# Minibinder interface review: a TonB family protein

The target is a TonB family protein from Gallaecimonas pentaromativorans.

Target sequence: MSALLPLLFSINIYADVAVSYPQTANPAWVHDTTKMVPYPLEMAKSQITGCAVYQVDIDQDGNTTAVRLVSAAPKAAAFAAATKALKTWHWQPSSAASQAGSQWVRMDFCLSQTGNDAVKKQCAIQSQISCQAKG

Starting binder sequence: SDAERFIKQAKELLKGLLAEAKEEGDKAKQKEVRRLQRELREAKRLNAEGSPEAIAEMEARMLEVQKGLYKQLQ

Predicted starting complex, target first:
């Protein structure tokens, strides 16, 4: 049996989560870009990548009060852990005039074997592609 | 930085892995995950120190964490 076992194949350990705001250039609420968004453990173990678009309800204090998955690729079930994590988010107001309301949020989940620059570039490219399952 | 991004993501993954090992009662896994957490903490300290010698040692410890995560995430 070769020393080239399946272990050489398959686990990508460099991870990025990119957050974007479809449908507006000026969202009332934004995530804190000084903090890294954690990759959900269950998704890392299963090597799940892709994207999810959510509608989130955000109260006047910036707390998430509801999350609805709107679309996903490859499929909605892949992002259960990400949906659960998003329900706990606190958001930053983009201006003093920001008010409670609903907002679209896109998350892109990317993994690479190569390095952190590669995974960040992968997510930048992925975020430009429609987040729709083939169908 | 690249090192900082990896350190932050690895920290969260290792925290989750330790919690799983405790819930499963898997003492060997707990020991290995705690070893990786120690390697990661030292890598973070060395990255903040920033001298060329510290960065070289940080990279060696980062490699240990990467190998360990590769094994634990399978």
């Amino acid at each position: 049996m070769s020393a080239l076992l399946p272990l050489l194949f398959s686990i990508n350990i460099y991870a990025d989560v990119a957050v974007s705001y479809p449908q507006t250039a000026n969202p009332a609420w934004v995530h804190d870009t000084t903090k890294m968004v954690p990759y959900p453990l269950e998704m890392a173990k299963s090597q799940i990548t892709g994207c999810a678009v959510y509608q989130v309800d955000i109260d006047q204090d910036g707390n998430t009060t509801a999350v609805r998955l709107v679309s996903a690729a490859p499929k909605a079930a892949a992002f259960a852990a990400a949906t659960k994590a998003l329900k706990t988010w606190h958001w930053q107001p983009s201006s003093a005039a920001s008010q409670a309301g609903s907002q679209w949020v896109r998350m892109d989940f990317c993994l690479s074997q190569t390095g952190n620059d590669a995974v960040k570039k992968q997510c930048a490219i992925q975020s430009q592609i429609s987040c729709q399952a083939k169908g | 930085s690249d090192a900082e991004r990896f350190i932050k993501q690895a920290k969260e993954l290792l925290k989750g892995l330790l919690a799983e090992a405790k819930e499963e009662g898997d003492k060997a896994k707990q020991k290995e995950v705690r070893r990786l957490q120690r390697e990661l903490r030292e890598a973070k300290r060395l990255n903040a120190e920033g001298s060329p010698e510290a960065i070289a040692e940080m990279e060696a410890r980062m490699l240990e964490v990467q190998k360990g995560l590769y094994k634990q995430l399978q």

None of these binders has been made or assayed, so all structures and binding effects are predictions.

## Helix 1 and the target's M36–Y39 loop

Step 1 makes the binder substitutions D2R and Q9Y. D2 touches target N116, while Q9 lies against target A15, M36 and P38 and hydrogen-bonds to the backbone of V37 and Y39. The pair comes out far behind the starting design in the prediction. No reliable binding mode emerges, and the two effects cannot be separated.

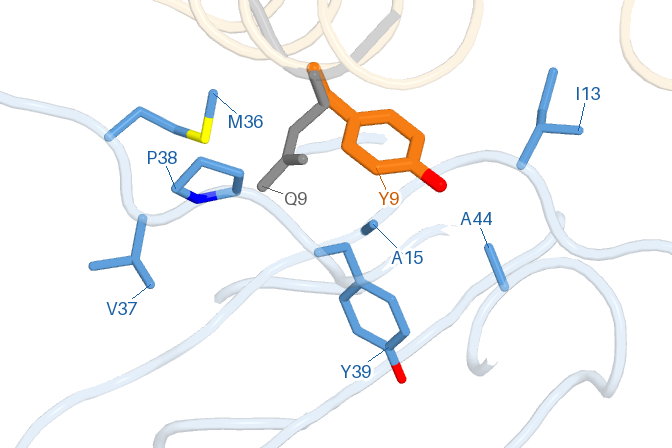
Q9Y overlaid on the earlier pose, with the old side chain gray, the new one orange and target residues, including A15 and M36–Y39, blue. In every panel, a dashed line is a polar contact in that particular model; the text follows the consensus of the predictions, so the two can differ.

Step 2 changes the same loop-binding glutamine alone, with Q9M. This is predicted to impair binding. Methionine still touches target A15 and M36, but loses P38 and the backbone hydrogen bonds. Binder R5 gains a bond to the target's A15 backbone, which apparently cannot make up for the missing amide.

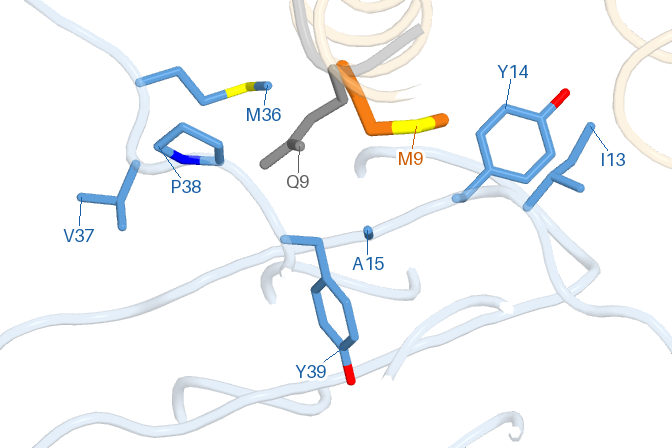
Q9M beside target A15 and M36–Y39.

Step 3 tries A10I, at a helix 1 position with no lasting target contact. It comes out ahead in the prediction and becomes the current lead. Isoleucine also stays clear of the target, but other contacts shift: binder D2 gains a salt bridge to target K120, and binder F6 trades target I13 for N116. The larger side chain may adjust the binder's internal packing and so reseat the helix.

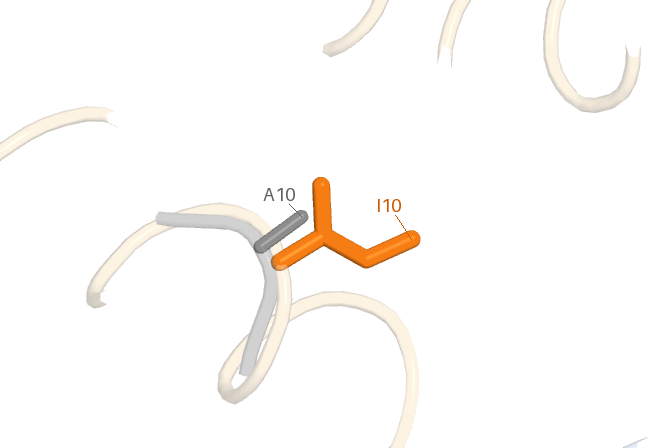
A10I, with no target residue near enough to draw.

## The contacts around target I13 and K120

Step 4 combines Q66L and Q74M. In helix 3, Q66 touches target N12 and Y14 and hydrogen-bonds to the I13 backbone; the terminal Q74 only grazes target Q47. The pair is predicted to impair binding severely. The complex is too uncertain to assign contacts, though leucine's inability to form that side-chain hydrogen bond may contribute.

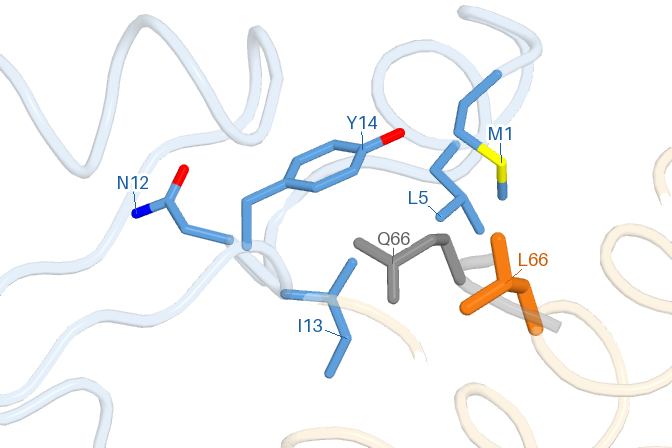
Q66L near target N12, I13 and Y14.

Step 5, D2S, replaces the aspartate that pairs with target K120 and sits near the like-charged D117. The variant falls far behind the current lead in the prediction, with no dependable placement on the target. As a lone substitution, it suggests that the salt bridge is worth more than relief from the nearby repulsion.

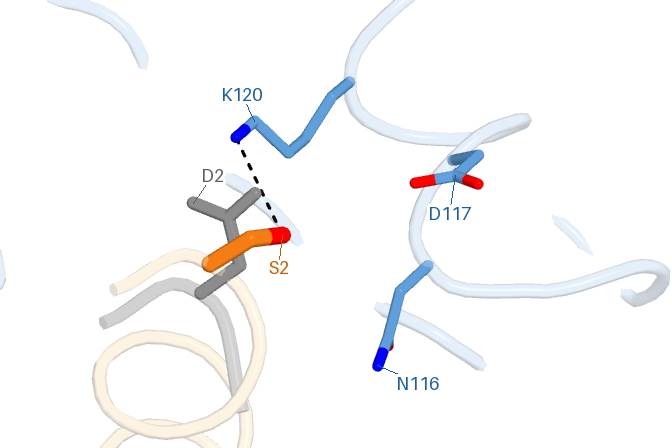
D2S with target N116, D117 and K120.

Step 6 pairs F6L with L69K. F6 rests against target Y14 and N116, and L69, in helix 3, against target I13. Together they are predicted to impair binding greatly, and the binder's position becomes uncertain. A charge beside the hydrophobic I13 is one plausible cost, and a smaller side chain at position 6 another.

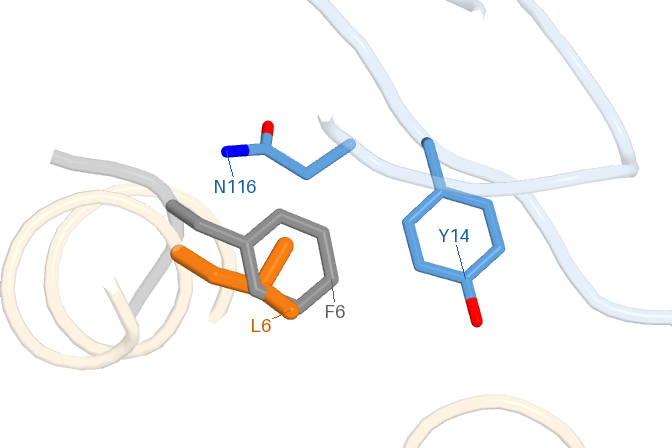
F6L superimposed on the earlier pose, beside target Y14 and N116.

Step 7 introduces E12A and L69R, where the old residues touch target M36 and I13 respectively. The prediction puts this variant far behind, without a trustworthy complex. Arginine may suit the nonpolar I13 poorly, but shortening binder residue 12 could also matter.

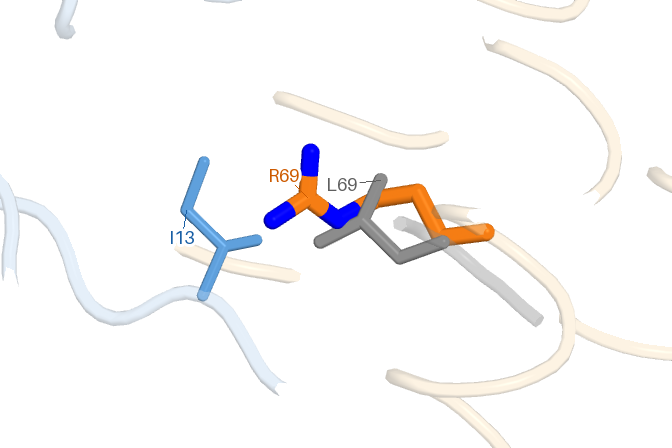
L69R overlaid on the earlier pose, next to target I13.

Step 8 makes L69F and L73M. Both leucines contact target I13, and L73 also reaches target A44 and K45. The design comes out far behind in the prediction, and its new contacts cannot be assigned. Both replacements are hydrophobic, so shape probably matters at one or both sites.

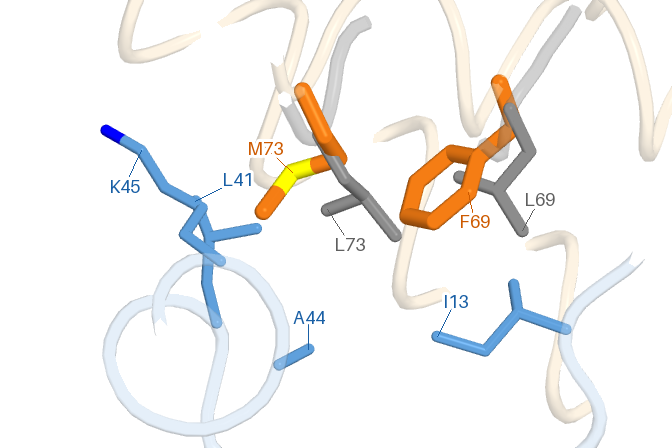
L69F and L73M placed on the earlier pose, among target I13, L41, A44 and K45.

## Along helices 1 and 3

Step 9 tries K8L and E20H in helix 1. K8 touches target M36; E20 lies against target L41 and forms a salt bridge with K45, close to the acidic E42. The substitutions are predicted to impair binding. L8 keeps the M36 contact and H20 hydrogen-bonds to K45, but the salt bridge and L41 contact disappear, as does the bridge from binder R5 to target D16. Lost charge pairing is a likely cause.

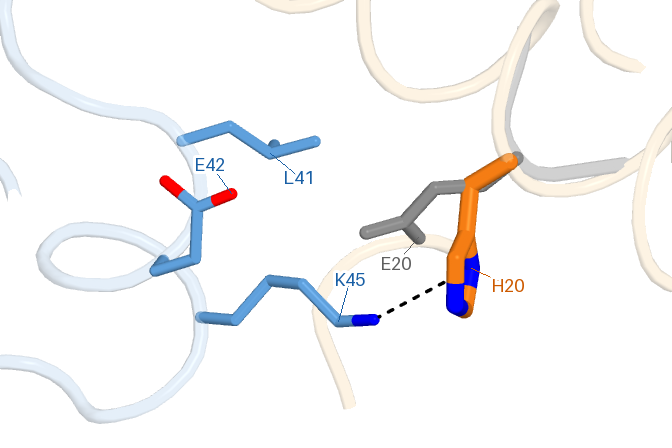
E20H facing target L41, E42 and K45.

Step 10 combines D2P and F6K, replacing the partner of target K120 and the ring that meets target Y14 and N116. This lands far behind in the prediction, with no settled binding mode. Removing an acid and adding a lysine may make this end of the helix a poor match for K120.

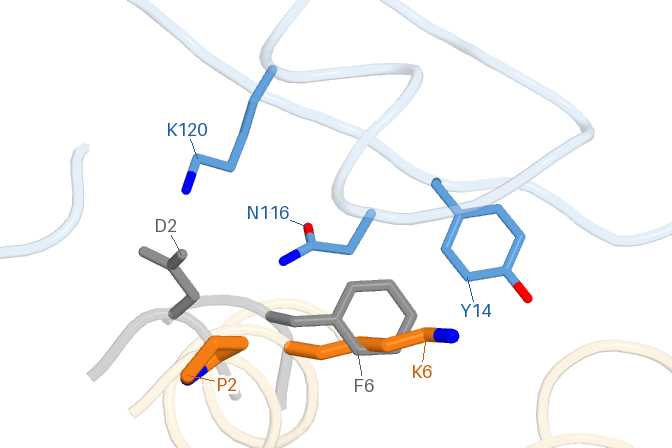
D2P and F6K overlaid on the earlier pose, with target Y14, N116 and K120.

In step 11, D2E lengthens the acid paired with target K120, and L73N replaces the leucine against target I13, A44 and K45. Binding is predicted to be badly impaired, and no reliable contacts can be read. Asparagine may fit the largely nonpolar patch poorly, or the acid's reach may be critical.

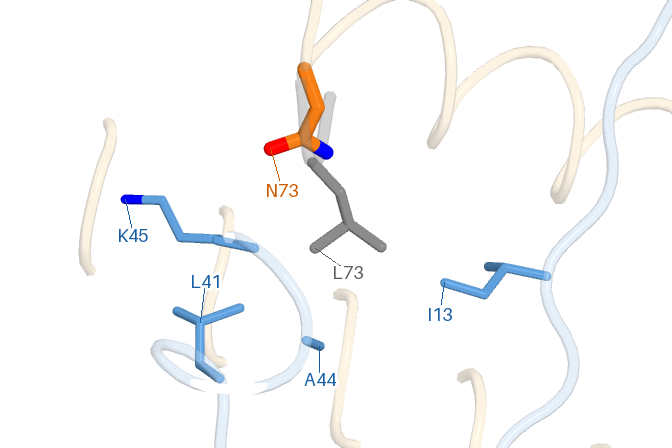
L73N set on the earlier pose, near target I13, L41, A44 and K45.

Step 12 makes L13A and Y70L, at binder residues that cover target L41 and I11 respectively. The variant comes out far behind in the prediction, its placement unresolved. Both side chains shrink, which probably leaves less hydrophobic surface buried.

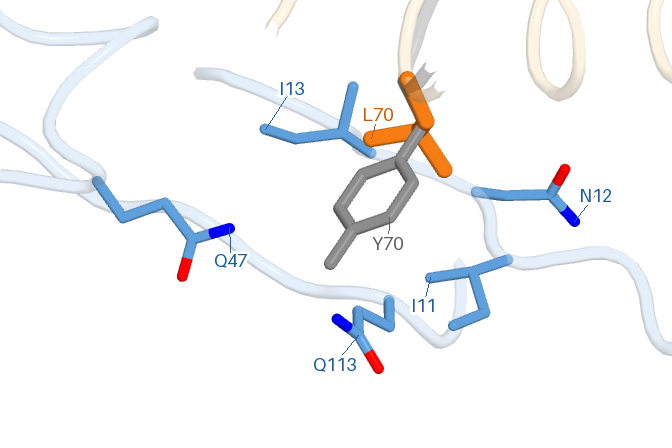
Y70L superimposed on the earlier pose, with target I11, I13 and Q47.

Step 13 joins A43V, in helix 2 with no stable target contact, to Q66L, which replaces the glutamine bonded to the target's I13 backbone. The pair is predicted to impair binding sharply. V43 stays off the interface, while L66 meets target L4, F9, I13 and Y14. Binder M58 and Y70 also gain contacts with the target's N-terminal segment, but binder E20 and L73 lose some of theirs. The new packing seemingly fails to repay those losses and the missing hydrogen bond.

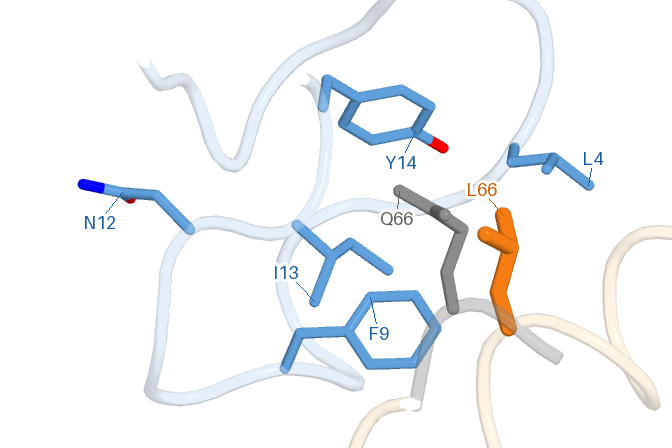
Q66L among target L4, F9, N12, I13 and Y14.

## The helix 1 face, from target N116 to K45

Step 14 introduces F6Q and K8Y. F6 contacts target Y14 and N116, and K8 contacts target M36. The pair is predicted to improve binding and joins A10I in the current lead. Q6 keeps both neighbors and adds hydrogen bonds to target N116 and the A15 backbone. Y8 lies across target M36 and P38 and bonds to the M36 backbone. Adding polar bonds while keeping the packing probably explains the gain, though neither substitution is tested alone.

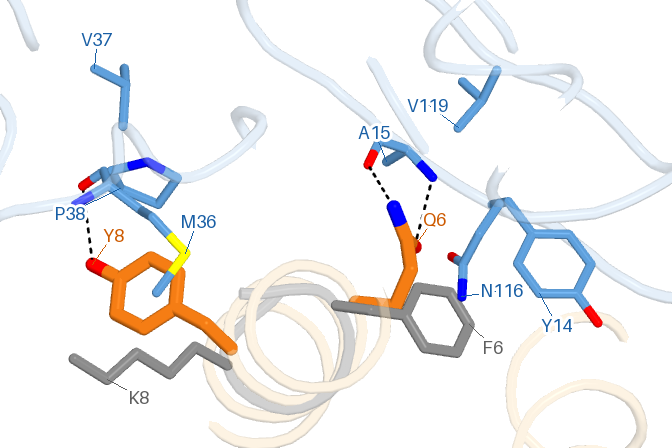
F6Q and K8Y with target Y14, A15, M36, P38 and N116.

Step 15 tries L13F and E20M. Both old residues touch target L41, and E20 also pairs with target K45. The prediction places the variant far behind the current lead. F13 spreads over target Y39, L41 and A44, but M20 only brushes L41 and K45. Binder Q6 and Q66 also lose packing against target N116 and Y14 respectively. The missing salt bridge, or displacement by the bulky ring, could be responsible.

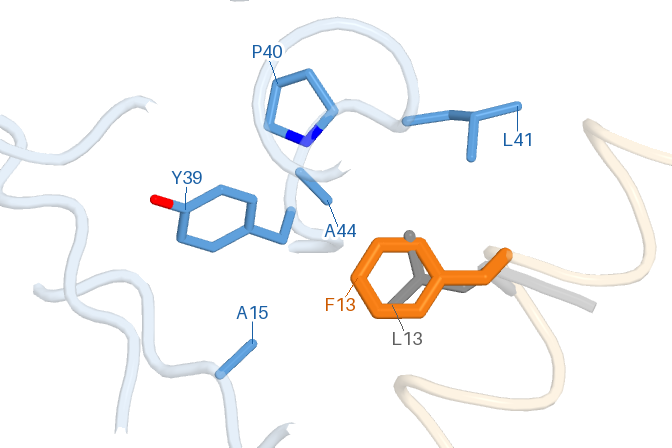
L13F against target Y39, L41 and A44.

## Helix 3 and target N12–Y14

Step 16 combines E20Q and Q66K, altering the salt bridge to target K45 and the residue that touches target N12 and Y14 and bonds to the I13 backbone. This is predicted to impair binding heavily. Q20 keeps target L41 and hydrogen-bonds to E42 and K45. K66 keeps its two neighbors but bonds to Y14 instead of I13, and binder L73 loses touch with I13. Neutral hydrogen bonds may be a poor replacement for the charge pair, though the lysine may share responsibility.

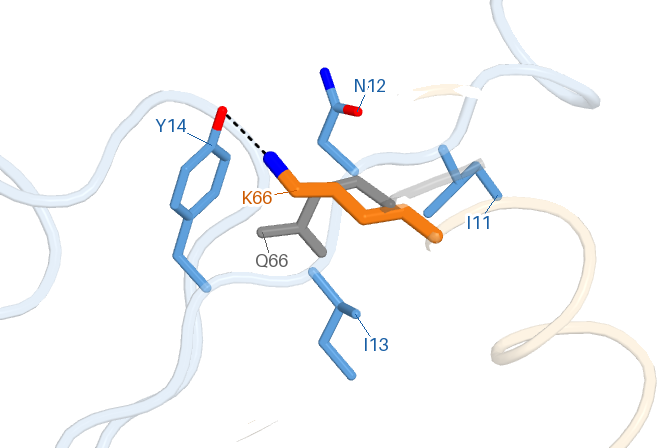
Q66K beside target I11–Y14.

Step 17 makes L63E and Q66R. L63 only skims target N12 and Y14, while Q66 lies against both and bonds to the target's I13 backbone. The variant comes out ahead in the prediction and becomes the current lead. E63 hydrogen-bonds to N12, and R66 both touches and bonds to N12 and Y14. This network plausibly outweighs the loss of the backbone bond and of binder L73's contact with I13, but the credit belongs to the pair.

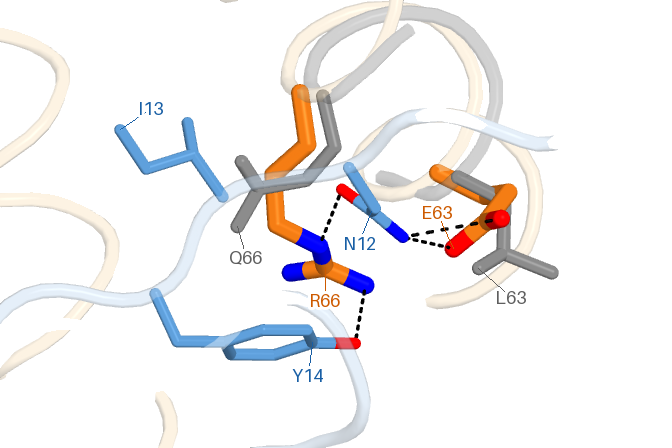
L63E and Q66R with target N12, I13 and Y14.

## The whole interface

The best design carries F6Q, K8Y, A10I, L63E and Q66R. It comes out far ahead of the start in the prediction, with a confidently modelled interface.

Final binder sequence: SDAERQIYQIKELLKGLLAEAKEEGDKAKQKEVRRLQRELREAKRLNAEGSPEAIAEMEARMEEVRKGLYKQLQ

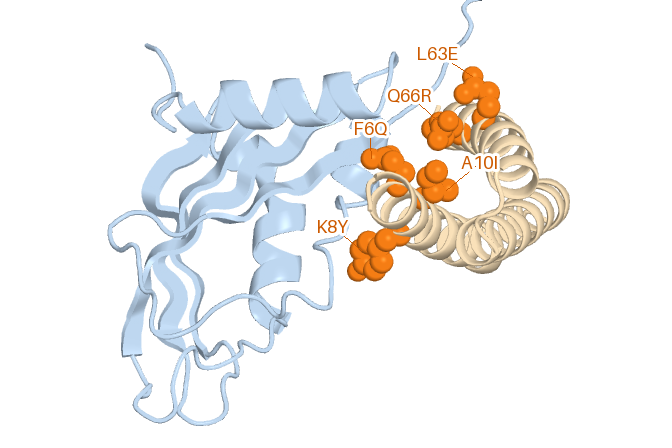
The final complex, with the target pale blue, the binder pale orange and the side chains that differ from the start as orange spheres.

The predictions favor a helix 1 that hydrogen-bonds to the target's exposed backbone: glutamine at binder position 9 for target V37 and Y39, and Q6 together with Y8 for target A15 and M36. Isoleucine at binder position 10 appears to help indirectly. They also favor an acid at each end of this helix, D2 for target K120 and E20 for target K45, despite nearby like charges.

On helix 3, the favored partners for target N12 and Y14 are E63 and R66 together. The nonpolar contacts are best left as they are: binder L13 and L17 on target L41, L69 and Y70 on target I13 and I11, and L73 on target A44 and K45.

The clearest things to avoid are serine at binder position 2 and methionine at 9, each tested alone. Paired substitutions argue more tentatively against a positive charge at 69, a neutral residue at 20, leucine or lysine at 66, and resizing the hydrophobic contact residues. Extra nonpolar contact does not improve predicted binding in the variants that also give up a salt bridge or backbone hydrogen bond.